A lone tryptophan sits in a loop between two helices of the target, a UrcA family protein from Janthinobacterium. The surface around it, a mix of hydrophobic and charged residues, is the site considered here for a nanobody binder. Every structure and outcome below is computed by structure prediction, and no binding has been measured.

Target sequence: MKLVLALLLGLPLLAGAQEKLPADVAKYVENAEMCEHFAGEWDDNDKARQREIIQAIDQSCGAAQRQLKRLHVKYARQPAIKKVIAAHANDAVMSFRIQGKRG

Starting nanobody: QVQLQESGGGLVQAGGSLRLSCAASGYTDGIKFMGWYRQAPGKEREFVAAIILSVFIYYADSVKGRFTISRDNAKNTVYLQMNSLKPEDTAVYYCAAILSPDDDEDYWGQGTQVTVSS

Backbone model:
């Protein structure tokens, strides 16, 4: 999928998250960071790139939002992991949580 | 499988306003992107504004602060409010839609003419 290429080209460092986190939280962090990355990458001049960005946003932001809901409950009593989950609930991911309020 | 129907174009004096509409019909559940492009005579088609996932809004630099895009998800209709129009905004305005990642086709409307007189 086109998202795999985007992960390879622009992904910020994830190494620390992988060492200290359960696998499900590490995957959420990866998706949340991809979501934030692609939400900021619109390209006015390249229709093929625009399509790639739309697909990346749909997949990574959608996955991160679903994971956030699940992981917030699962790790509610593990403060260290709960902090990591909250830290990666960035503005792009959080946009899906308030969709009924956006204009 | 998706049809786009534009409306709201016309002739307006510089400084005036127009509101464009684009209604989507057919298989609309999978629409991930709706937006506007424009093409002036002798120029390449250029991006104007878009809404992705009903959440992420983008504008071309040339229209920021003057144009506002919005979407009515219940009607699968996108609107472009164009204020403070300039002669350089004269173009055919096209609505575009992109469905889920599994569909490689982009869908385009027929275009609506906007003419801004000086």
């Amino acid at each position: 999928m086109k998202l795999v290429l985007a992960l390879l080209l622009g992904l910020p460092l994830l190494a620390g998250a992988q060492e200290k986190l359960p696998a499900d939280v590490a995957k959420y962090v990866e998706n949340a960071e991809m979501c934030e990355h692609f939400a900021g990458e619109w390209d006015d001049n390249d229709k093929a790139r625009q399509r790639e960005i739309i697909q990346a946003i749909d997949q990574s932001c959608g996955a991160a939002q679903r994971q956030l809901k699940r992981l917030h409950v699962k790790y509610a009593r593990q403060p260290a992991i709960k902090k990591v989950i909250a830290a990666h609930a960035n503005d792009a991911v959080m946009s899906f949580r308030i969709q009924g309020k956006r204009g | 499988q998706v049809q786009l129907q534009e409306s709201g174009g016309g002739l307006v004096q510089a400084g005036g306003s127009l509101r464009l509409s684009c209604a989507a019909s057919g298989y609309t559940d999978g629409i991930k992107f709706m937006g506007w492009y424009r093409q002036a005579p002798g120029k390449e088609r250029e991006f104007v504004a878009a809404i992705i996932l009903s959440v992420f809004i983008y504008y071309a630099d040339s229209v920021k602060g003057r144009f506002t895009i919005s979407r009515d998800n219940a009607k699968n209709t996108v609107y472009l409010q164009m204020n403070s129009l300039k002669p350089e905004d004269t173009a055919v305005y096209y609505c575009a839609a992109i469905l889920s990642p599994d569909d490689d086709e982009d869908y385009w409307g027929q275009g609506t003419q906007v003419t801004v007189s000086s």

Residues are numbered sequentially along each chain, not by an antibody scheme. Each variant is built on and compared with the template, the best design up to that point.

## Y58D in CDR2

Q: What happens when Y58D puts an acid in place of an aromatic ring in the starting nanobody?

A: The substitution is predicted to be damaging. Neither design has a reliable placement on the target, so contacts cannot explain why. The starting design remains the template.

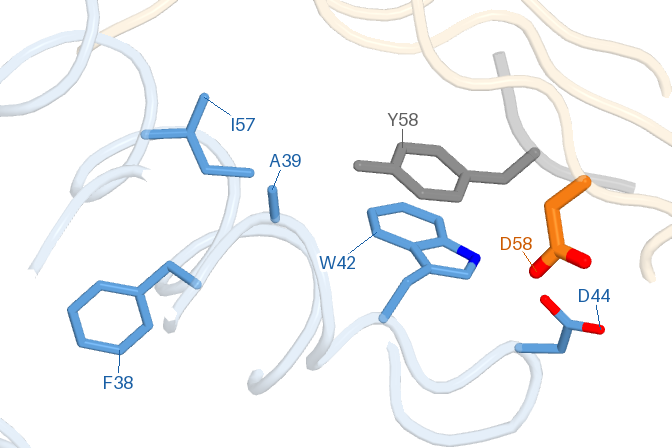
Y58D near target Phe38, Ala39 and Trp42, with the old side chain gray, the new one orange and target residues blue. Each close-up shows one of several predicted models, with close polar atoms joined by dashes; the description keeps to bonds found in a majority of the models.

## A50S in CDR2

Q: How does adding a hydroxyl through A50S affect the binder?

A: Predicted binding is weaker. The model again settles on no dependable arrangement for either complex, leaving the cause unknown. Binder Ala50 stays.

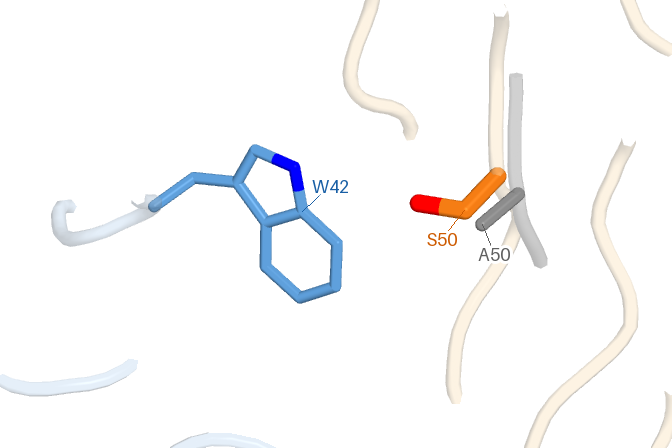
A50S beside target Trp42.

## I52V in CDR2

Q: I52V shortens a branched side chain by one carbon. What follows?

A: It is predicted to stabilize the complex greatly. The nanobody now takes up a defined position, with its Val52 against target Trp42, the loop tryptophan, and Ile54 on the adjoining helix. Valine may fit a tight hydrophobic space that isoleucine overfills. This variant becomes the template.

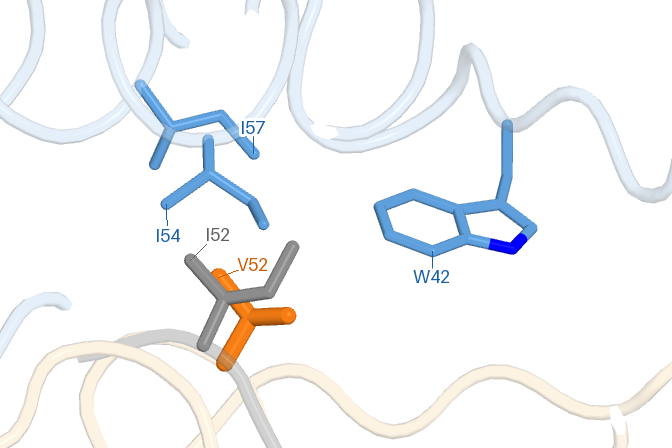
I52V with target Trp42, Ile54 and Ile57.

## D103P in CDR3

Q: What does D103P, trading a charge for a rigid ring, do?

A: It is predicted to be tolerated, with essentially no change. Binder Asp103 has no consistent partner in this template, and proline only grazes target Arg51, so little appears to be gained or lost. The substitution is not carried forward.

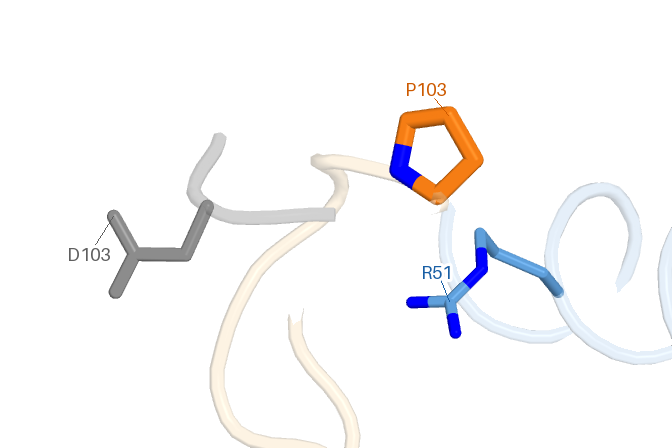
D103P near target Arg51, with the old binder laid onto the new pose.

## P101D in CDR3

Q: What about the opposite exchange nearby, P101D?

A: This is predicted to be advantageous. Binder Pro101 lies against target Gln55 and Asp58, its backbone hydrogen bonding to Gln55, whereas Asp101 makes no lasting contact. The gains come elsewhere: binder Tyr27 meets target Arg102, binder Lys32 meets target Ile54, and binder Ser54 hydrogen bonds to the backbone of target Arg97. Removing proline's constraint may let the loops settle differently. The template takes on Asp101.

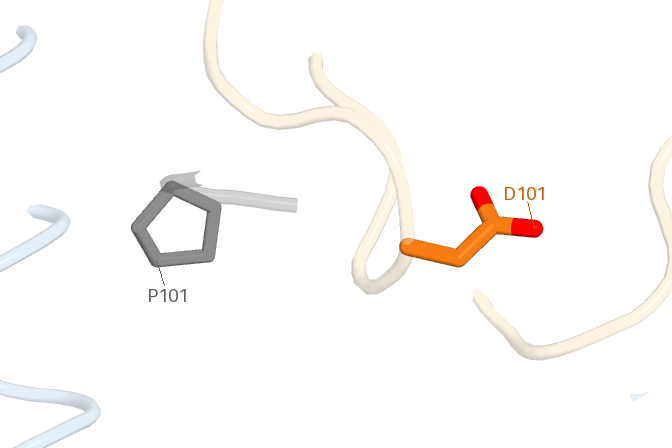
P101D, with the old binder laid onto the new pose and no target residue close enough to draw.

## K32R in CDR1

Q: K32R keeps a positive charge but changes its shape. How does it fare?

A: The variant is expected to be a weaker binder. Both side chains touch target Ile54 and form a salt bridge with target Asp58, and arginine adds packing against that aspartate. However, binder Tyr27 and Tyr37 lose their packing on target Arg102 and Lys47, and the backbone of binder Asp103 loses a hydrogen bond to target Gln55. Fitting the larger group may shift the wider interface. Lysine is retained.

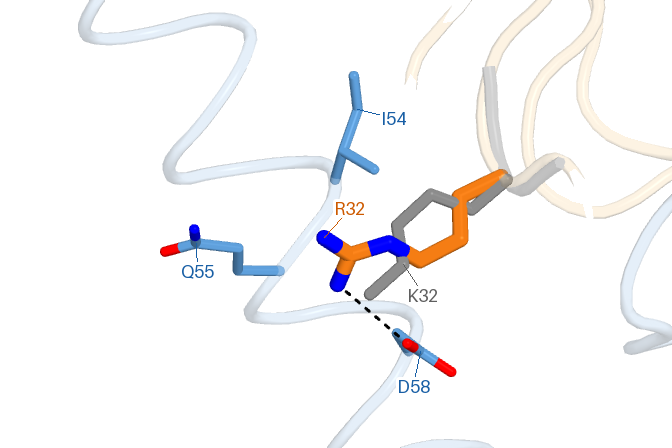
K32R with target Ile54, Gln55 and Asp58.

## S54G and E105Y

Q: What results from combining S54G in CDR2 with E105Y in CDR3?

A: Predicted binding is stronger. Binder Ser54 rests on target Arg97 and Gln99 and hydrogen bonds to their backbones, while Gly54 makes a backbone-to-backbone bond with Arg97. At binder position 105, glutamate and tyrosine alike only brush target Arg51. Binder Leu53 gains contact with target Ile54, and binder Asp104 replaces Asp103 in hydrogen bonding to target Gln55.

Glycine may ease the backbone pairing, but neither substitution is tested alone, so neither can take the credit. Both enter the template.

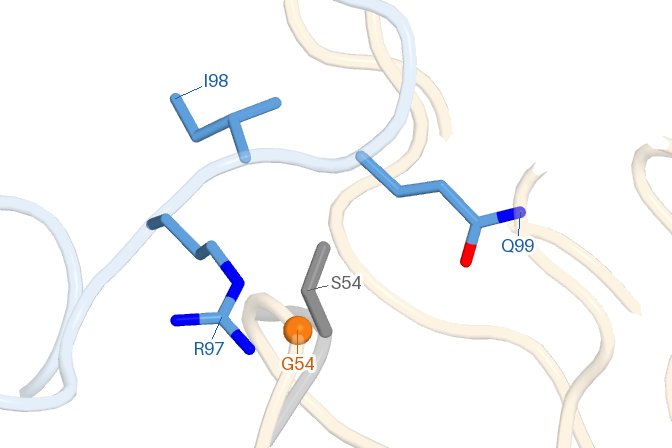
S54G alongside target Arg97, Ile98 and Gln99.

## F33L and S100F

Q: F33L removes a ring from CDR1 while S100F adds one to CDR3. What is the net effect?

A: The pair is predicted to destabilize the complex. Binder Phe33 touches target Trp42 and Ile54, but leucine reaches only Trp42. Binder Ser100 lies on target Ile98, whereas Phe100 lies along target Lys47, Gln50, Arg51 and Ile54, with a backbone hydrogen bond to Arg51. Binder Asp104 also gains a salt bridge to that arginine.

Against this, binder Ile31 loses its backbone pairing with target Gln99, binder Lys32 its salt bridge, and binder Tyr37 its packing on target Lys47. These losses may outweigh the gains, though the two substitutions cannot be judged separately. Neither is kept.

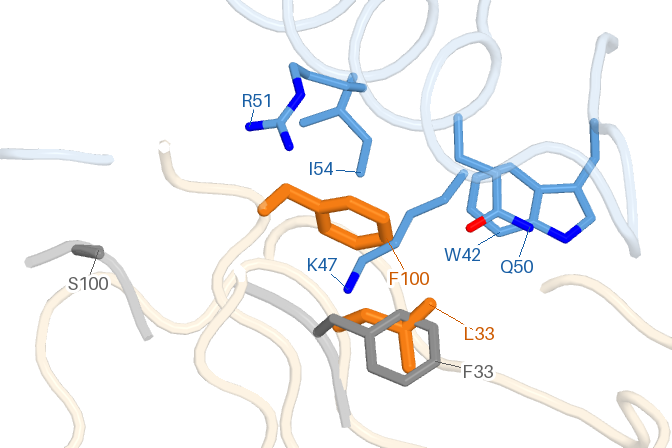
F33L and S100F with target Trp42, Lys47, Gln50, Arg51 and Ile54, the old binder laid onto the new pose.

## L53Q in CDR2

Q: How does the interface respond to the polar side chain of L53Q?

A: The change is predicted to be damaging. Binder Leu53 nestles among target Ile54, Ile57, Asp58 and Phe96, pairing its backbone with that of target Arg97. Glutamine hydrogen bonds to Asp58 but packs only against Phe96, and binder Phe33 slips off target Trp42. An amide seems a poor exchange for leucine on this largely nonpolar patch. Leucine stays.

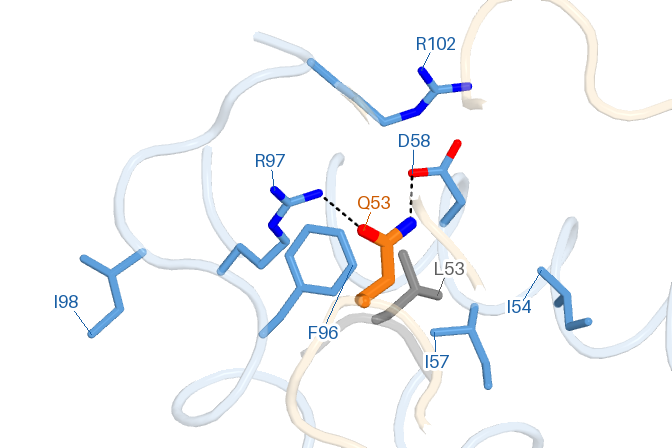
L53Q among target Ile54, Ile57, Asp58, Phe96 and Arg97.

## Y58M in CDR2

Q: What comes of Y58M, a flexible hydrophobic chain in place of tyrosine?

A: Predicted binding is much weaker. In the template, binder Tyr58 packs against target Ala39 and Trp42 and hydrogen bonds to the Ala39 backbone. With methionine, the nanobody can no longer be placed reliably, plausibly because both ring and hydroxyl are gone. The template is unchanged.

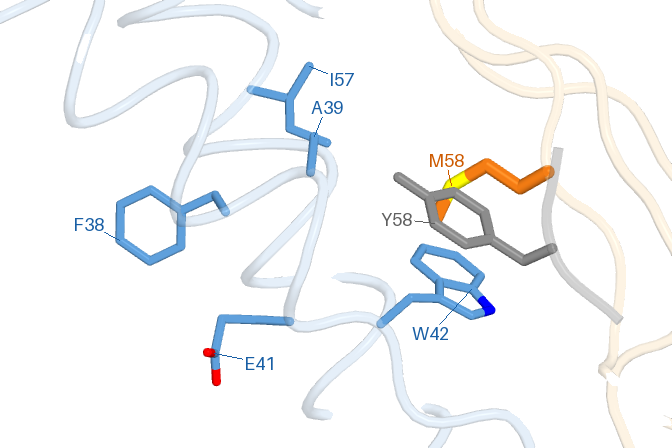
Y58M with target Phe38, Ala39, Glu41 and Trp42.

## Y58D on the current template

Q: How does Y58D behave in this later background?

A: It is predicted to be severely damaging. The defined binding arrangement disappears, and with it the contacts that binder Tyr58 makes to target Ala39 and Trp42. Aspartate is probably too short and polar to cover that surface, and nearby target Glu41 and Asp44 may repel it. Tyrosine remains.

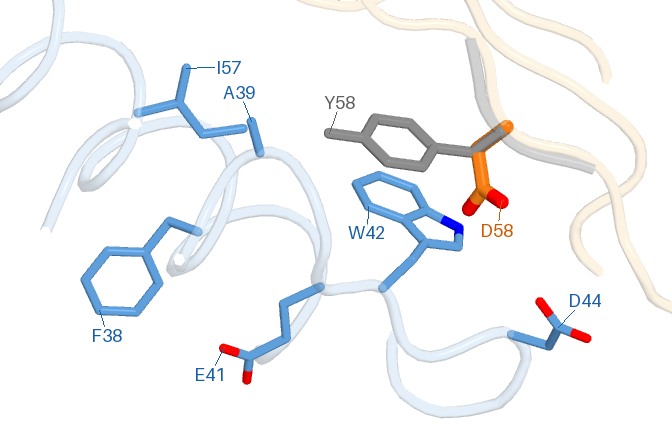
Y58D near target Ala39, Glu41, Trp42 and Asp44, with the variant laid onto the earlier design's pose.

## K32R on the current template

Q: And what does K32R do now that the binder carries Gly54 and Tyr105?

A: It is predicted to destabilize the complex greatly. The salt bridge to target Asp58 survives, but the side chain's packing moves from that residue to target Ile54. Binder Ile31 and Gly54 lose their backbone bonds to target Gln99 and Arg97, and binder Leu53 leaves target Ile54. As before, arginine seems to preserve the charge pair at the expense of the surrounding fit, and it is not adopted.

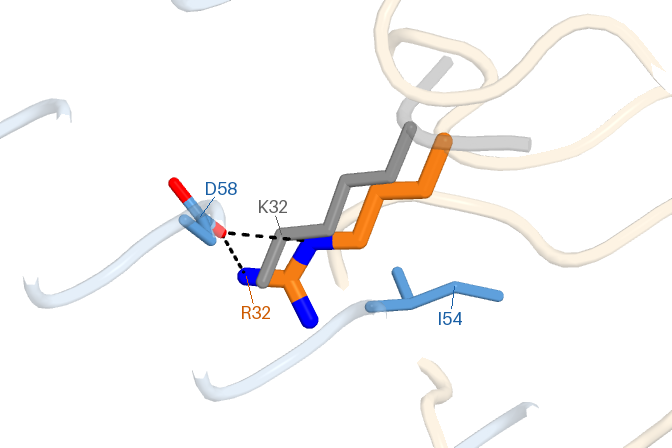
K32R beside target Ile54 and Asp58.

## F56I in CDR2

Q: F56I exchanges an aromatic side chain for a branched one. What is the outcome?

A: The variant is expected to be a much weaker binder. Binder Phe56 spans target Ala39, Ile57, Ala92 and Phe96, and isoleucine keeps all but Phe96. Despite some new contacts elsewhere, binder Val52 parts from target Trp42 and binder Leu53 from target Ile54. The ring's reach and its aromatic partner probably help seat the whole loop. Phenylalanine is kept.

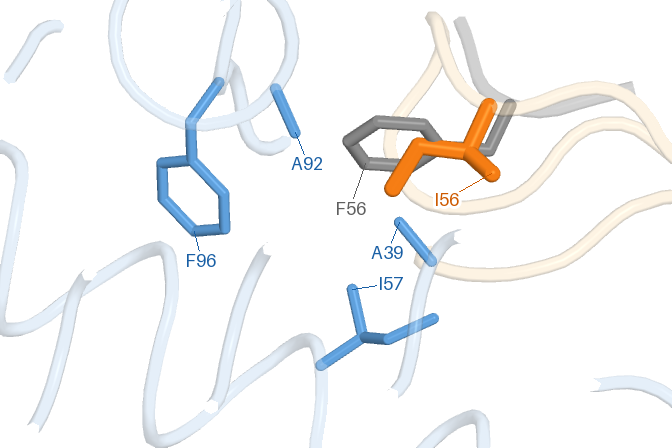
F56I with target Ala39, Ile57, Ala92 and Phe96.

## G30L in CDR1

Q: What happens when G30L gives a glycine position a side chain?

A: Predicted binding is weaker. Binder Gly30 only skims the target loop from Ile98 to Lys101, while leucine presses against target Gly100, Lys101 and Arg102. New hydrogen bonds form to the backbone of target Gly100, but binder Ile31 and Arg71 lose theirs to target Gln99, as does binder Gly54 to target Arg97. The added bulk may push this target loop out of register. Glycine stays.

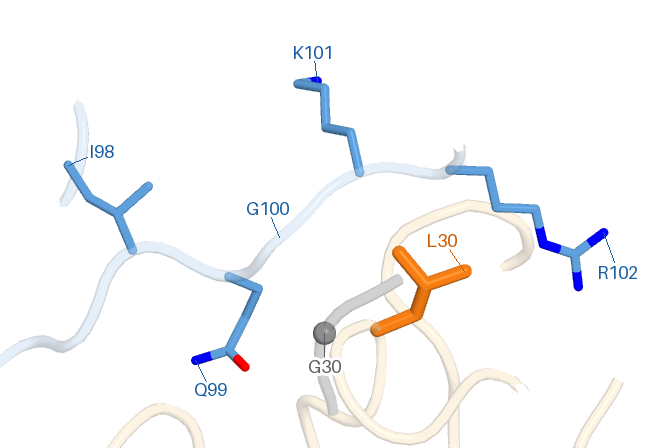
G30L along the target stretch from Ile98 to Arg102.

## D103L in CDR3

Q: How does D103L, replacing an acid with a hydrocarbon, turn out?

A: It is predicted to be highly damaging. Binder Asp103 now touches target Gln55 and hydrogen bonds through its backbone to target Arg51. Leucine keeps both contacts and removes a like charge near target Asp58, so local contacts do not explain the result. Farther off, binder Ile31 and Leu53 lose their backbone pairing with target Gln99 and Arg97. The template keeps aspartate.

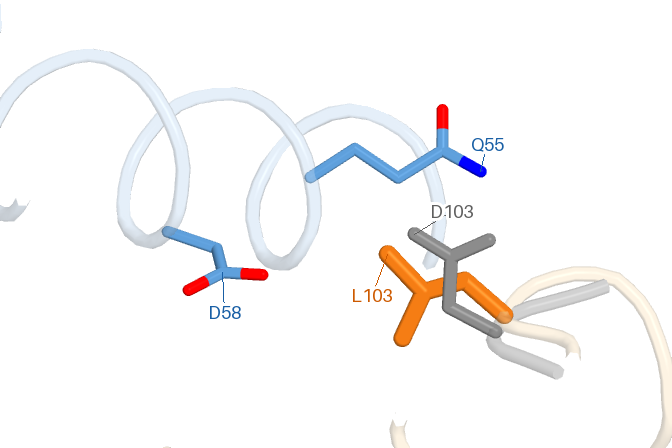
D103L near target Gln55 and Asp58.

## V52Y in CDR2

Q: What is the effect of introducing a large ring with V52Y?

A: Predicted binding is far weaker. Binder Val52 fits against target Trp42 and Ile54, whereas the tyrosine variant has no trustworthy placement. Together with the result for isoleucine, this suggests little room for anything larger than valine, which is retained.

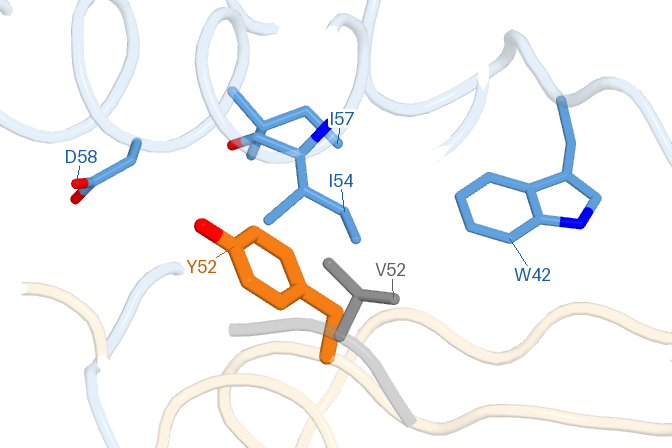
V52Y with target Trp42, Ile54, Ile57 and Asp58, the variant laid onto the earlier design's pose.

## L53Y in CDR2

Q: How does tyrosine fare one position along, as L53Y?

A: It is predicted to destabilize the complex. Tyrosine keeps leucine's packing on target Ile57, Asp58 and Phe96 and adds a hydrogen bond to Asp58. It lacks the contact with target Ile54, however, and neither it nor binder Gly54 pairs with the backbone of target Arg97. As with glutamine, the new bond apparently does not repay the loss of leucine's fit. The variant is set aside.

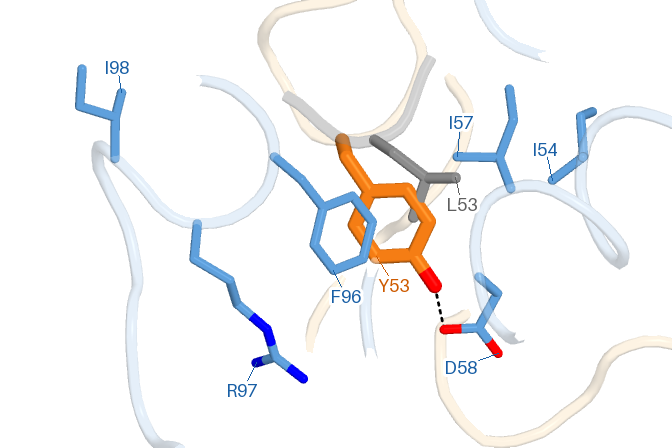
L53Y among target Ile54, Ile57, Asp58, Phe96 and Arg97.

## Y105W in CDR3

Q: Y105W enlarges an aromatic side chain. What does that do?

A: The variant is expected to be a far weaker binder. Binder Tyr105 scarcely reaches target Arg51 and tryptophan has no persistent partner, so direct contacts hardly account for so large an effect. It may be indirect: binder Val55 gains contact with target Arg97, while binder Phe47, Leu53 and Asp103 lose packing on target Gln50, Ile54 and Gln55, respectively. Tyrosine stays.

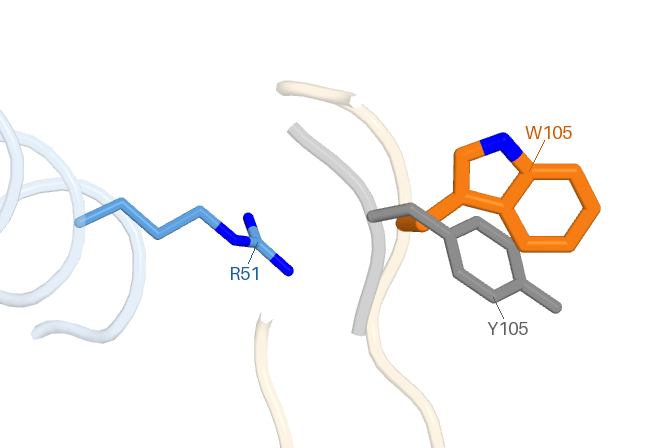
Y105W beside target Arg51.

## D106K in CDR3

Q: What follows from reversing a charge with D106K?

A: The reversal is predicted to be severely damaging. Binder Asp106 forms salt bridges with target Lys47 and Arg51, one helical turn apart. Lysine would probably be repelled by both, and the model finds no convincing arrangement for this variant. Aspartate is retained.

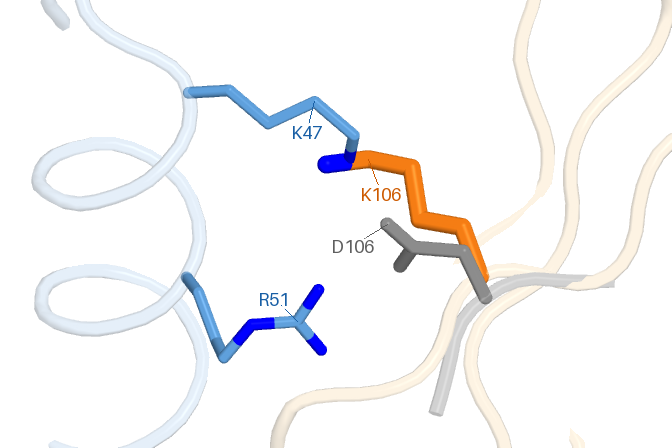
D106K near target Lys47 and Arg51, with the variant laid onto the earlier design's pose.

## The resulting design

The best design overall carries I52V, S54G, P101D and E105Y. Its predicted binding is much stronger than that of the starting nanobody, and its interface is modelled with moderate confidence.

Final nanobody: QVQLQESGGGLVQAGGSLRLSCAASGYTDGIKFMGWYRQAPGKEREFVAAIVLGVFIYYADSVKGRFTISRDNAKNTVYLQMNSLKPEDTAVYYCAAILSDDDDYDYWGQGTQVTVSS

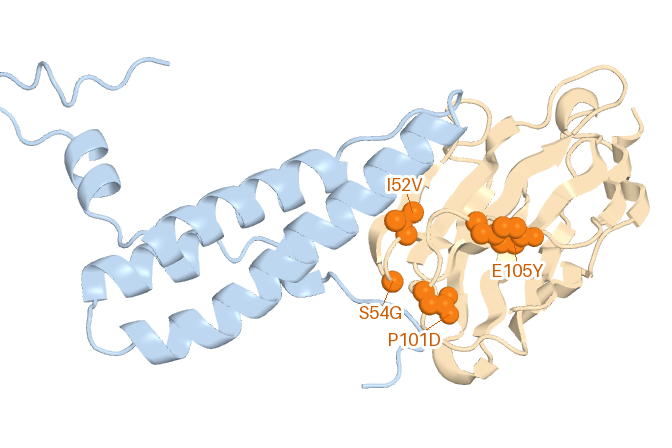
The whole final complex, with the target pale blue, the binder pale orange and the side chains that differ from the start as orange spheres.

## What this target wants

The predictions favor a closely fitted CDR2 on the hydrophobic surface formed by target Ala39, Trp42, Ile54, Ile57 and Phe96. In the binder, that means a small branched valine at 52, leucine at 53, a phenylalanine ring at 56, and tyrosine at 58 for both packing and a hydrogen bond. Binder Phe33 adds to this cover from CDR1.

Around that core, they favor complementary charges: binder Asp106 facing target Lys47 and Arg51, and lysine rather than arginine at binder position 32 facing target Asp58. They also favor backbone pairing of binder Ile31, Leu53 and Gly54 with the target loop at Arg97 and Gln99, which many of the poorer variants disturb. Glycine is preferred to leucine at binder position 30, and aspartate to proline at 101, while Gly54 and Tyr105 are supported only as a pair.

In the binder, the predictions argue against extra bulk at 52, polar-tipped replacements at 53, loss of the rings at 56 and 58, and a positive charge at 106. Leucine at 103 and tryptophan at 105 are also disfavored, for less clear reasons. On this target, a substitution that adds local contacts is often still predicted to weaken binding when the established packing and backbone bonds give way.